# Editing a nanobody against a PIN domain nuclease

The target was a PIN domain nuclease from Actinomycetes, a component of a toxin-antitoxin system. Its site was largely helical, with a hydrophobic patch bordered by charged side chains and exposed backbone.

Target sequence: MPVLDASALLALTYREDGHDHVAAQLGDDAVVSAVNWSEMLQKISAHGGDADRIGDMLRAMGLRIEPLDAEDARRAARLYPHTREAVLSLGDRACLALAARLGRVAITADRAWKNVDGLALDDDVVRIDLIRG

Starting nanobody sequence: QVQLQESGGGLVQPGGSLRLSCAASGFSISTGASYWVRQAPEKGLEWVSVINGKDGNTYYADSVKGRFTVSRDNAKNTLYLQMNSLKPEDAAQYYCAKLIYDDENIMQFVRGQGTQVTVSS

Computed backbone of the complex, before any changes:
């Protein structure tokens, strides 16, 4: 039931440290925000990769893409004061807002996210799972 | 040469059972995750199940939970899908698939030619 960010999906795509942790999670109703999906595809293309083919493979492995709706966008905005020192982007906060709403862990390669582990967001709690380190 | 070959499909009545096999060559089925996916004529490719290589944990799509069981036999290098209580909605071409990495360390999703499952009264 995890929510994955772009860094976790890129680690899987390019066999970075933690890739097997990400692979183990994909079959358990894994979800990605459309914002992080867009970021991942952009970075694959920038590396000269075939973003559409990689995206098709991830979806065939069970990954679902969730849109950023207005409610989650509001939650992402409310995260900004708590994530500013960690330099978390809008995409990072969209992932966290989605994970918090679903009651699921956010999975990332970015150690800076540990700074917000346990943060309350409305009636929900942000939880972080680092794929390495 | 990494290859996967599915077998065991056929015609079955609703409520029936089938066991699909996936023979692997060129790599060990015990490493990494192994997948079953399916494709019906008017639908895209649908994830069915996965068995993880290291811990052996299994996961299933909601549409098949409680009816399908994925397993493997490492000595025979073979993946299995036991399908019970089959429904017309399960009719599809079934593929086993494997995530591998190429020489550039880029993810590839390898599958066989598939085996047809037909469910009709």
């Amino acid at each position: 039931m995890p929510v994955l960010d772009a860094s976790a999906l890129l680690a899987l795509t390019y066999r970075e440290d933690g890739h097997d942790h990400v692979a183990a999670q994909l079959g358990d109703d894994a979800v990605v925000s459309a914002v992080n999906w867009s970021e991942m595809l952009q970075k694959i293309s920038a590396h000269g990769g075939d973003a559409d083919r990689i995206g098709d493979m991830l979806r065939a492995m069970g990954l679902r893409i969730e849109p950023l709706d207005a409610e989650d966008a509001r939650r992402a905005a409310r995260l900004y004061p708590h994530t500013r020192e960690a330099v978390l982007s809008l995409g990072d906060r969209a992932c966290l807002a989605l994970a918090a709403r679903l009651g699921r862990v956010a999975i990332t390669a970015d150690r800076a996210w540990k700074n917000v582990d346990g943060l309350a967001l409305d009636d929900d709690v942000v939880r972080i799972d680092l794929i390495r380190g | 040469q990494v290859q996967l070959q599915e077998s065991g499909g056929g015609l079955v009545q609703p409520g029936g059972s089938l066991r699909l096999s996936c023979a692997a060559s060129g790599f060990s089925i015990s490493t990494g995750a192994s997948y079953w996916v399916r494709q019906a004529p008017e639908k895209g490719l649908e994830w069915v199940s996965v068995i993880n290589g290291k811990d052996g944990n299994t996961y299933y799509a909601d549409s098949v939970k409680g009816r399908f069981t994925v397993s493997r036999d490492n000595a025979k290098n073979t993946l299995y899908l036991q399908m019970n209580s089959l429904k017309p909605e399960d009719a599809a071409q079934y593929y086993c698939a494997k995530l591998i990495y190429d020489d550039e360390n880029i993810m590839q999703f390898v599958r066989g030619q598939g085996t047809q499952v037909t469910v009709s009264s």

Residues are numbered sequentially along each chain, not by an antibody convention. All structures and outcomes here were model predictions, not experimental results.

Initially, the binder's CDR3 loop covered target residues Leu12 to Arg15, His19 and the helix face from Arg53 to Met61. Binder Tyr35 and Trp47 also met target Met61, while binder Tyr59 lay against target Gly27 and Asp28.

## Tyr101Trp

Tyr101Trp was made in CDR3, and predicted binding was essentially unchanged. Tryptophan kept the hydrogen bond to the target's Leu12 backbone and the packing against its Arg15 and His19. New packing on Leu12 may have offset the lost hydrogen bonds to His19 and between binder Asn105 and Arg15. The starting sequence remained the working design.

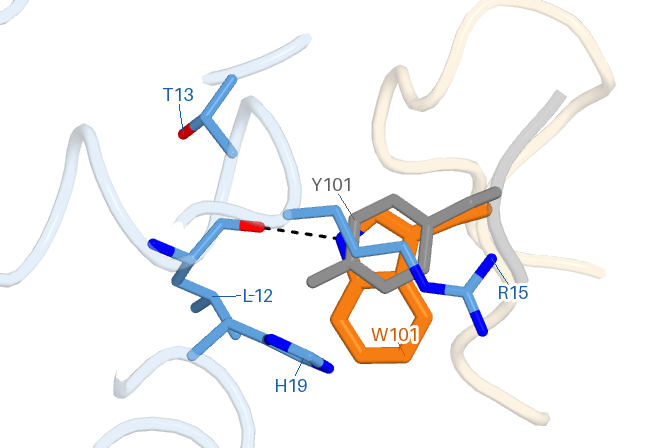
Tyr101Trp is shown with the old side chain gray, the new one orange, and target Leu12, Thr13, Arg15 and His19 blue. Here and below, any dashes link polar atoms that lie close in one sampled model; the discussion ignores those that don't recur across predictions.

## Tyr35Phe + Lys54His + Asn105Gln

Introducing Tyr35Phe + Lys54His + Asn105Gln left modelled binding about the same. In CDR1, phenylalanine still rested on target Met61, and in CDR3, glutamine still hydrogen-bonded to target Arg15. CDR2 position 54 made no stable contact either way. None of these edits was kept.

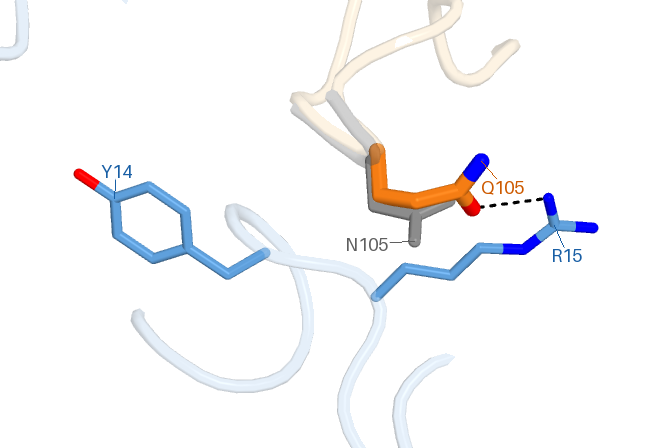
Asn105Gln is shown beside target Tyr14 and Arg15.

## Asp55Ser + Asn57Arg + Met107Leu

The binder bearing Asp55Ser + Asn57Arg + Met107Leu was predicted to engage the target more tightly, and became the working design. In CDR2, position 55 stayed off the target, while Arg57 grazed the acidic target Asp28. In CDR3, leucine gave up methionine's contacts with target Ile54, Leu58 and Met61, but its backbone gained a hydrogen bond to target Arg53. This design alone could not apportion the gain.

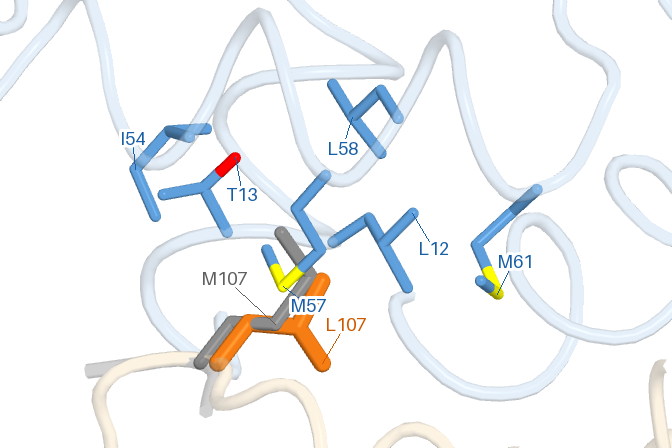
Met107Leu is shown among target Leu12, Thr13, Ile54, Met57, Leu58 and Met61.

## Val50Tyr

Computed binding for Val50Tyr was weaker than for the working design. This CDR2 valine had sat against target Gly27. Tyrosine instead reached target Ala24, and binder Tyr59 lost a hydrogen bond to target Asp28, suggesting that the larger ring disturbed the local fit.

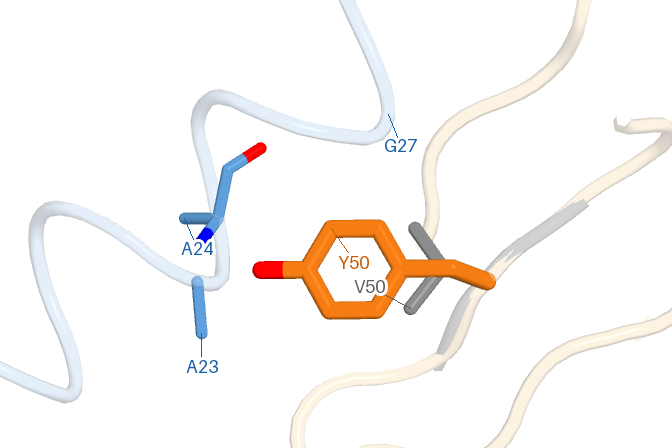
Val50Tyr is shown near target Ala23, Ala24 and Gly27, with the old binder overlaid on the new pose.

## Asn105Ile

Asn105Ile produced a large decline in predicted binding. Asparagine had hydrogen-bonded to target Arg15, which an isoleucine side chain cannot do. That loss may have contributed, although the variant could not be placed reliably on the target.

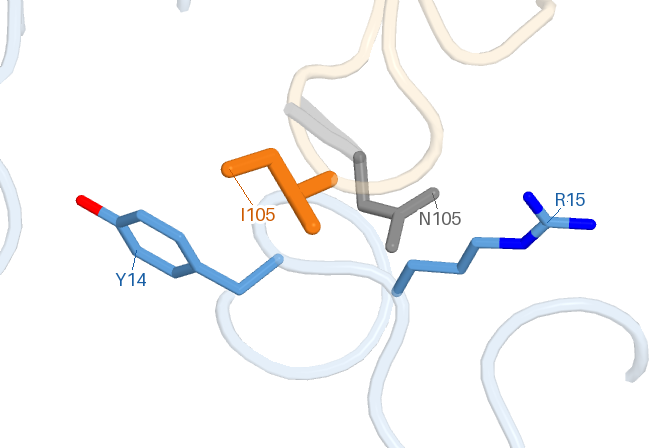
Asn105Ile is shown with target Tyr14 and Arg15.

## Ile106Gln

Introducing Ile106Gln in CDR3 lowered modelled binding. Isoleucine had lain against target Tyr14, whereas glutamine found no lasting partner, and binder Leu107 lost its backbone hydrogen bond with target Thr13. The hydrophobic contact probably helped position the loop.

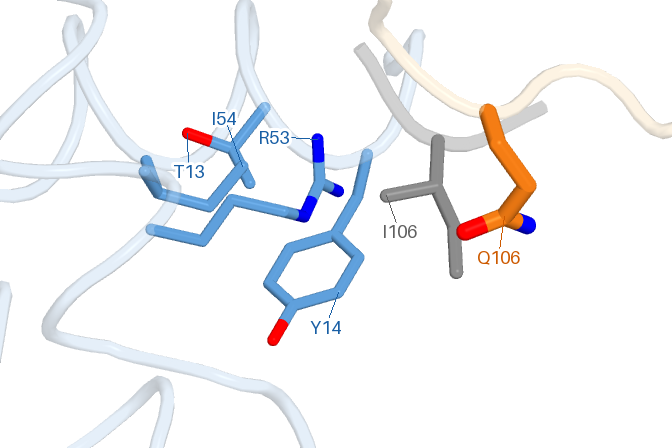
Ile106Gln is shown with target Thr13, Tyr14, Arg53 and Ile54.

## Arg57Tyr

The binder bearing Arg57Tyr was expected to engage less tightly than the working design. Arginine's light contact with target Asp28 disappeared, and tyrosine supplied no replacement. A positive charge near that carboxylate may have been useful.

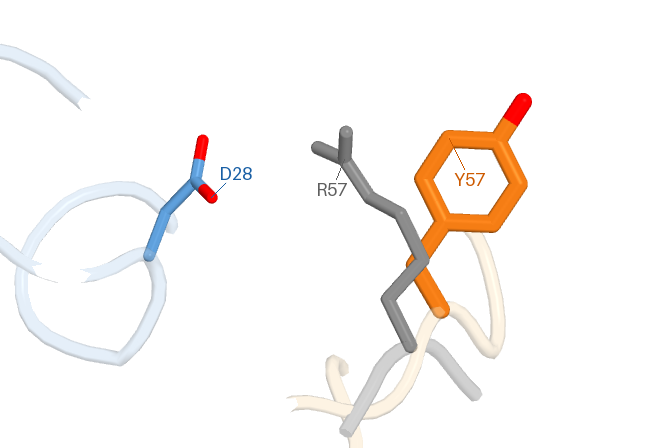
Arg57Tyr is shown near target Asp28.

## Asn105Glu

Predicted binding strength for Asn105Glu was lower than for the working design. Glutamate stayed against target Arg15 and replaced the hydrogen bond with a salt bridge. This apparently favorable pairing did not explain the decline.

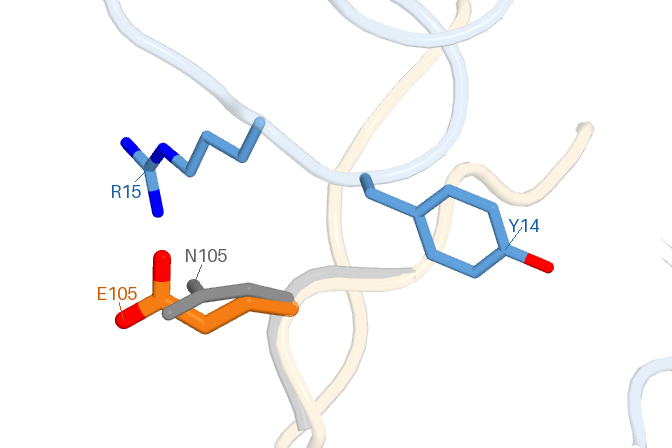
Asn105Glu is shown beside target Tyr14 and Arg15.

## Tyr101Glu + Asn105Leu + Leu107Glu

Tyr101Glu + Asn105Leu + Leu107Glu were made together, and computed binding fell sharply. No dependable bound structure emerged. The edits removed an aromatic ring, took away the amide that bonded to target Arg15, and put charge where leucine had met target Leu12 and Met57. Any of these could have contributed.

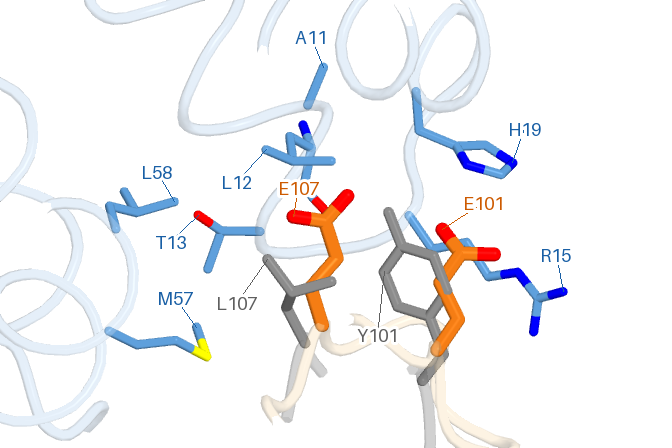
Leu107Glu and Tyr101Glu are overlaid on the earlier pose near target Leu12, Arg15, His19 and Met57.

## Gln108Asn

Introducing Gln108Asn in CDR3 raised predicted binding, and the edit was carried forward. The shorter amide kept the hydrogen bond to target Arg53. Some packing elsewhere was lost, including that of binder Phe109 on target Met61, so the contacts did not account for the gain.

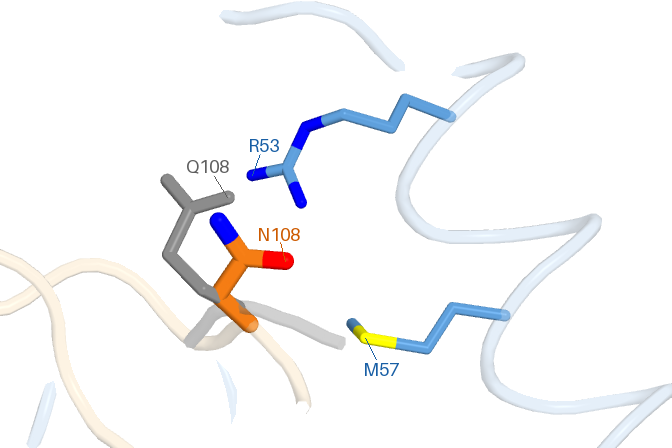
Gln108Asn is shown with target Arg53 and Met57.

## Phe109Leu

The binder bearing Phe109Leu was modelled to engage about as tightly as the working design. Leucine kept this CDR3 position's contact with target Met57 and added target Met61. Either hydrophobic side chain seemed to suit the methionine surface, and phenylalanine was retained.

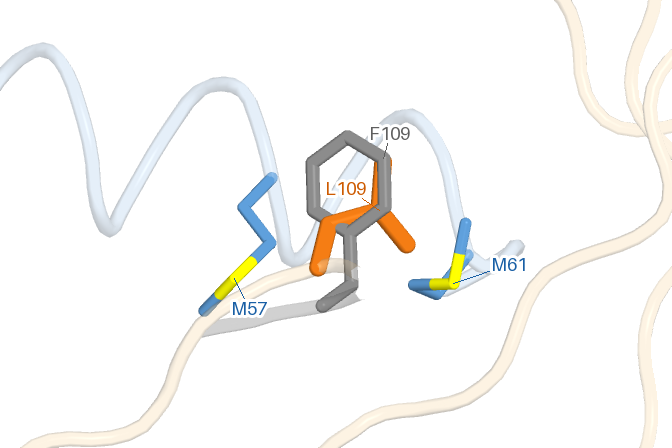
Phe109Leu is shown with target Met57 and Met61.

## Gly32Tyr

Computed binding for Gly32Tyr was stronger, and the edit joined the working design. Neither residue at this CDR1 position touched the target consistently, although binder Phe109 regained target Met61. The effect may have been indirect, since replacing glycine restricts a loop's flexibility.

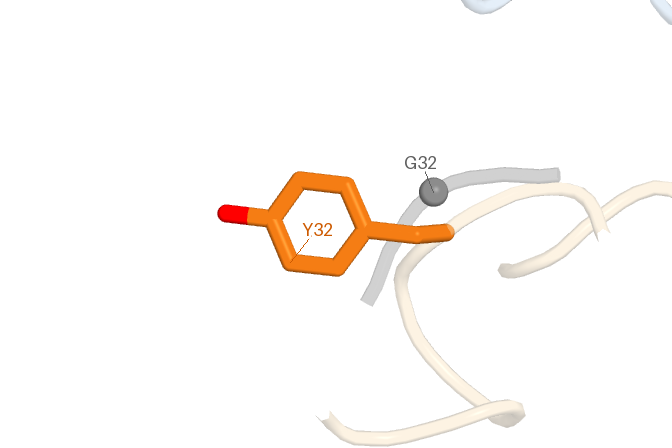
Gly32Tyr is shown with no target residue close enough to draw.

## Tyr35Val

Tyr35Val brought a steep decline in predicted binding. Valine still touched target Met61, and binder Val37 and Phe109 gained target Ala60, but binder Val50 and Asn52 lost their contacts with target Gly27. Because phenylalanine had been tolerated alongside other edits, the ring's bulk probably supported this region.

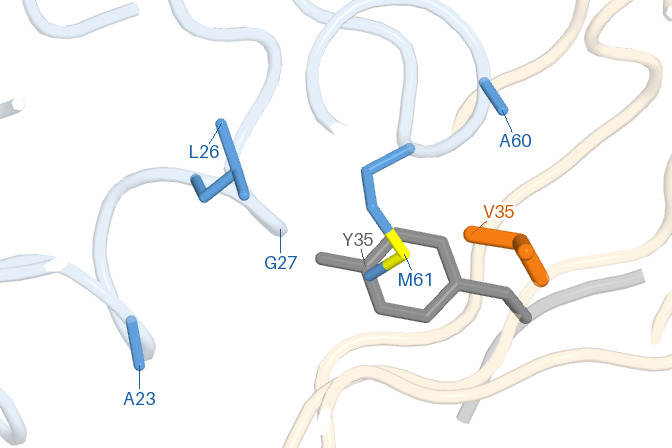
Tyr35Val is shown with target Ala23, Leu26, Gly27, Ala60 and Met61.

## Asn52Lys

Introducing Asn52Lys in CDR2 reduced modelled binding. Asparagine had hydrogen-bonded to the target backbone at Ala24 and Gly27, whereas lysine bonded at Ala24 and Leu26. Binder Arg57 lost the salt bridge it had by then formed with target Asp28, and binder Tyr59 left target Asp29. The longer, charged side chain may have displaced its neighbors.

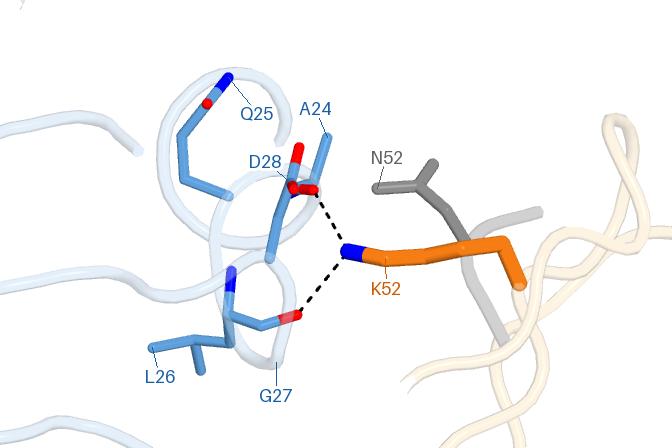
Asn52Lys is shown beside target Ala24 through Asp28.

## Tyr101Glu

The binder bearing Tyr101Glu alone was predicted to engage far less tightly than the working design. Tyrosine had nestled among target Leu12, Arg15 and His19, hydrogen-bonding to His19 and the Leu12 backbone. The variant had no reliable placement, suggesting that a carboxylate could not substitute for the ring, even near an arginine.

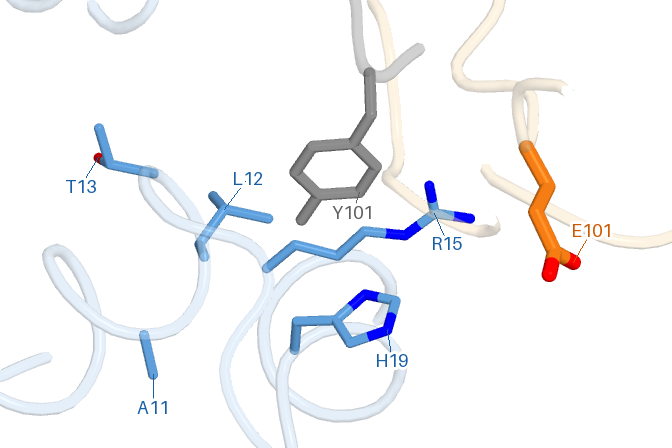
Tyr101Glu is overlaid on the earlier pose near target Leu12, Arg15 and His19.

## Leu107Met

Computed binding strength for the reversion Leu107Met was lower than for the working design. Methionine again reached target Ile54, Leu58 and Met61, but binder positions 107 and 108 both lost their hydrogen bonds to target Arg53, and binder Asn52 lost its bond to target Gly27. This isolated a benefit of leucine, perhaps because those polar contacts outweighed the extra packing.

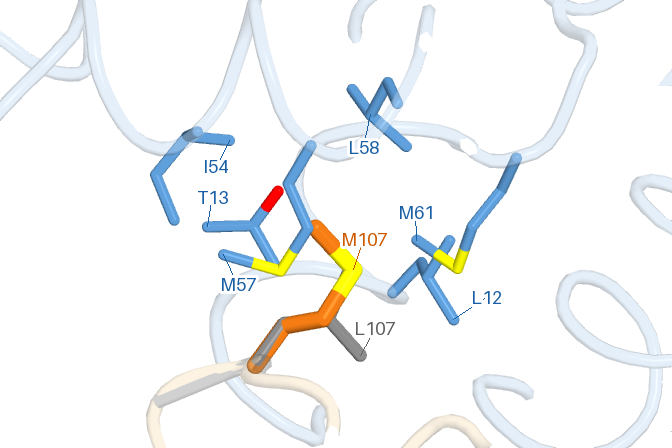
Leu107Met is shown among target Leu12, Thr13, Ile54, Met57, Leu58 and Met61.

## Arg57Lys

Arg57Lys made little difference to predicted binding and was not kept. The salt bridge with target Asp28 gave way to a glancing contact. Given the decline with tyrosine, positive charge seemed to matter more than a particular bridge geometry.

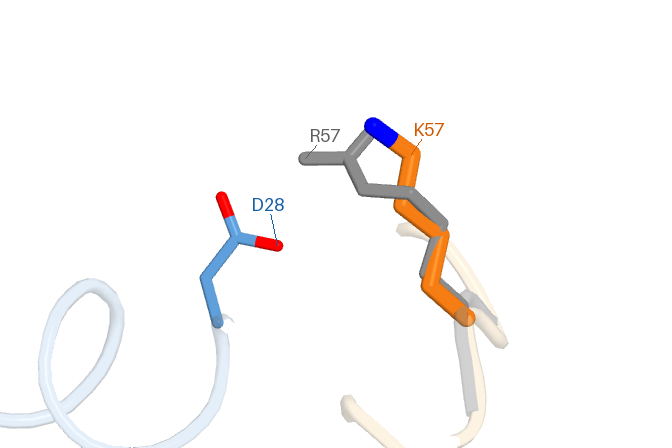
Arg57Lys is shown near target Asp28.

## Tyr101Leu

Introducing Tyr101Leu greatly lowered modelled binding, and the bound arrangement was uncertain. Leucine lacked both the flat ring and the polar group that tyrosine had presented to target Leu12, Arg15 and His19. Of the replacements tried, only tryptophan was tolerated, which suggested a need for an aromatic hydrogen-bond donor.

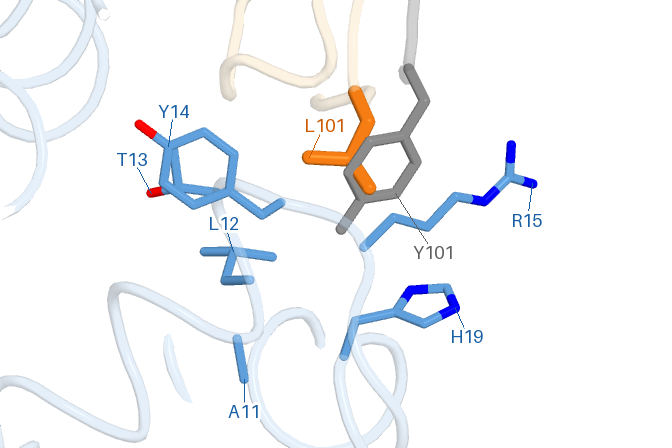
Tyr101Leu is overlaid on the earlier pose near target Leu12, Tyr14, Arg15 and His19.

## The final design and the target's preferences

The best design carried Gly32Tyr + Asp55Ser + Asn57Arg + Met107Leu + Gln108Asn and was predicted to bind far better than the starting nanobody.

Final sequence: QVQLQESGGGLVQPGGSLRLSCAASGFSISTYASYWVRQAPEKGLEWVSVINGKSGRTYYADSVKGRFTVSRDNAKNTLYLQMNSLKPEDAAQYYCAKLIYDDENILNFVRGQGTQVTVSS

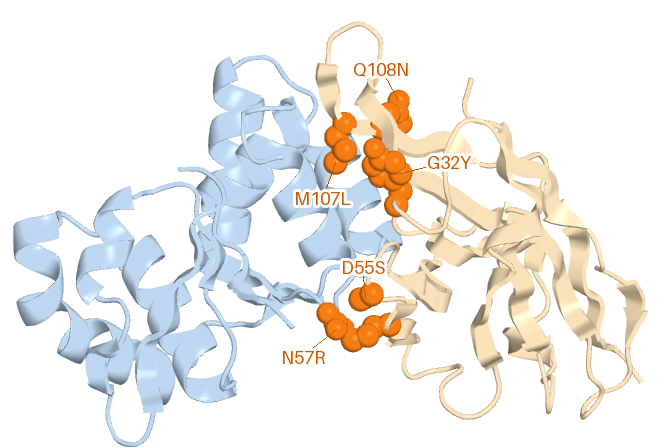
The final complex is shown with the target pale blue, the binder pale orange and the side chains that differ from the start as orange spheres.

The predictions favored an interface anchored by CDR3. Binder position 101 suited an aromatic hydrogen-bond donor against target Leu12, Arg15 and His19, position 105 a neutral amide beside target Arg15, and position 106 a hydrophobic side chain on target Tyr14. Leucine at 107 and asparagine at 108 were preferred, both bonding to target Arg53, the former through its backbone. Position 109 accepted phenylalanine or leucine on the target's methionines.

Elsewhere in the binder, the predictions favored an aromatic ring at 35 against target Met61, compact Val50 and Asn52 along the target backbone around Gly27, and a positive charge at 57 near target Asp28. Tyrosine at 32 helped without a steady contact of its own.

They disfavored removing the rings at 35 or 101, hydrophobic or acidic replacements at 105, a polar side chain at 106, and the bulkier residues tried at 50 and 52. Neither an added salt bridge nor wider packing was enough to ensure better predicted binding.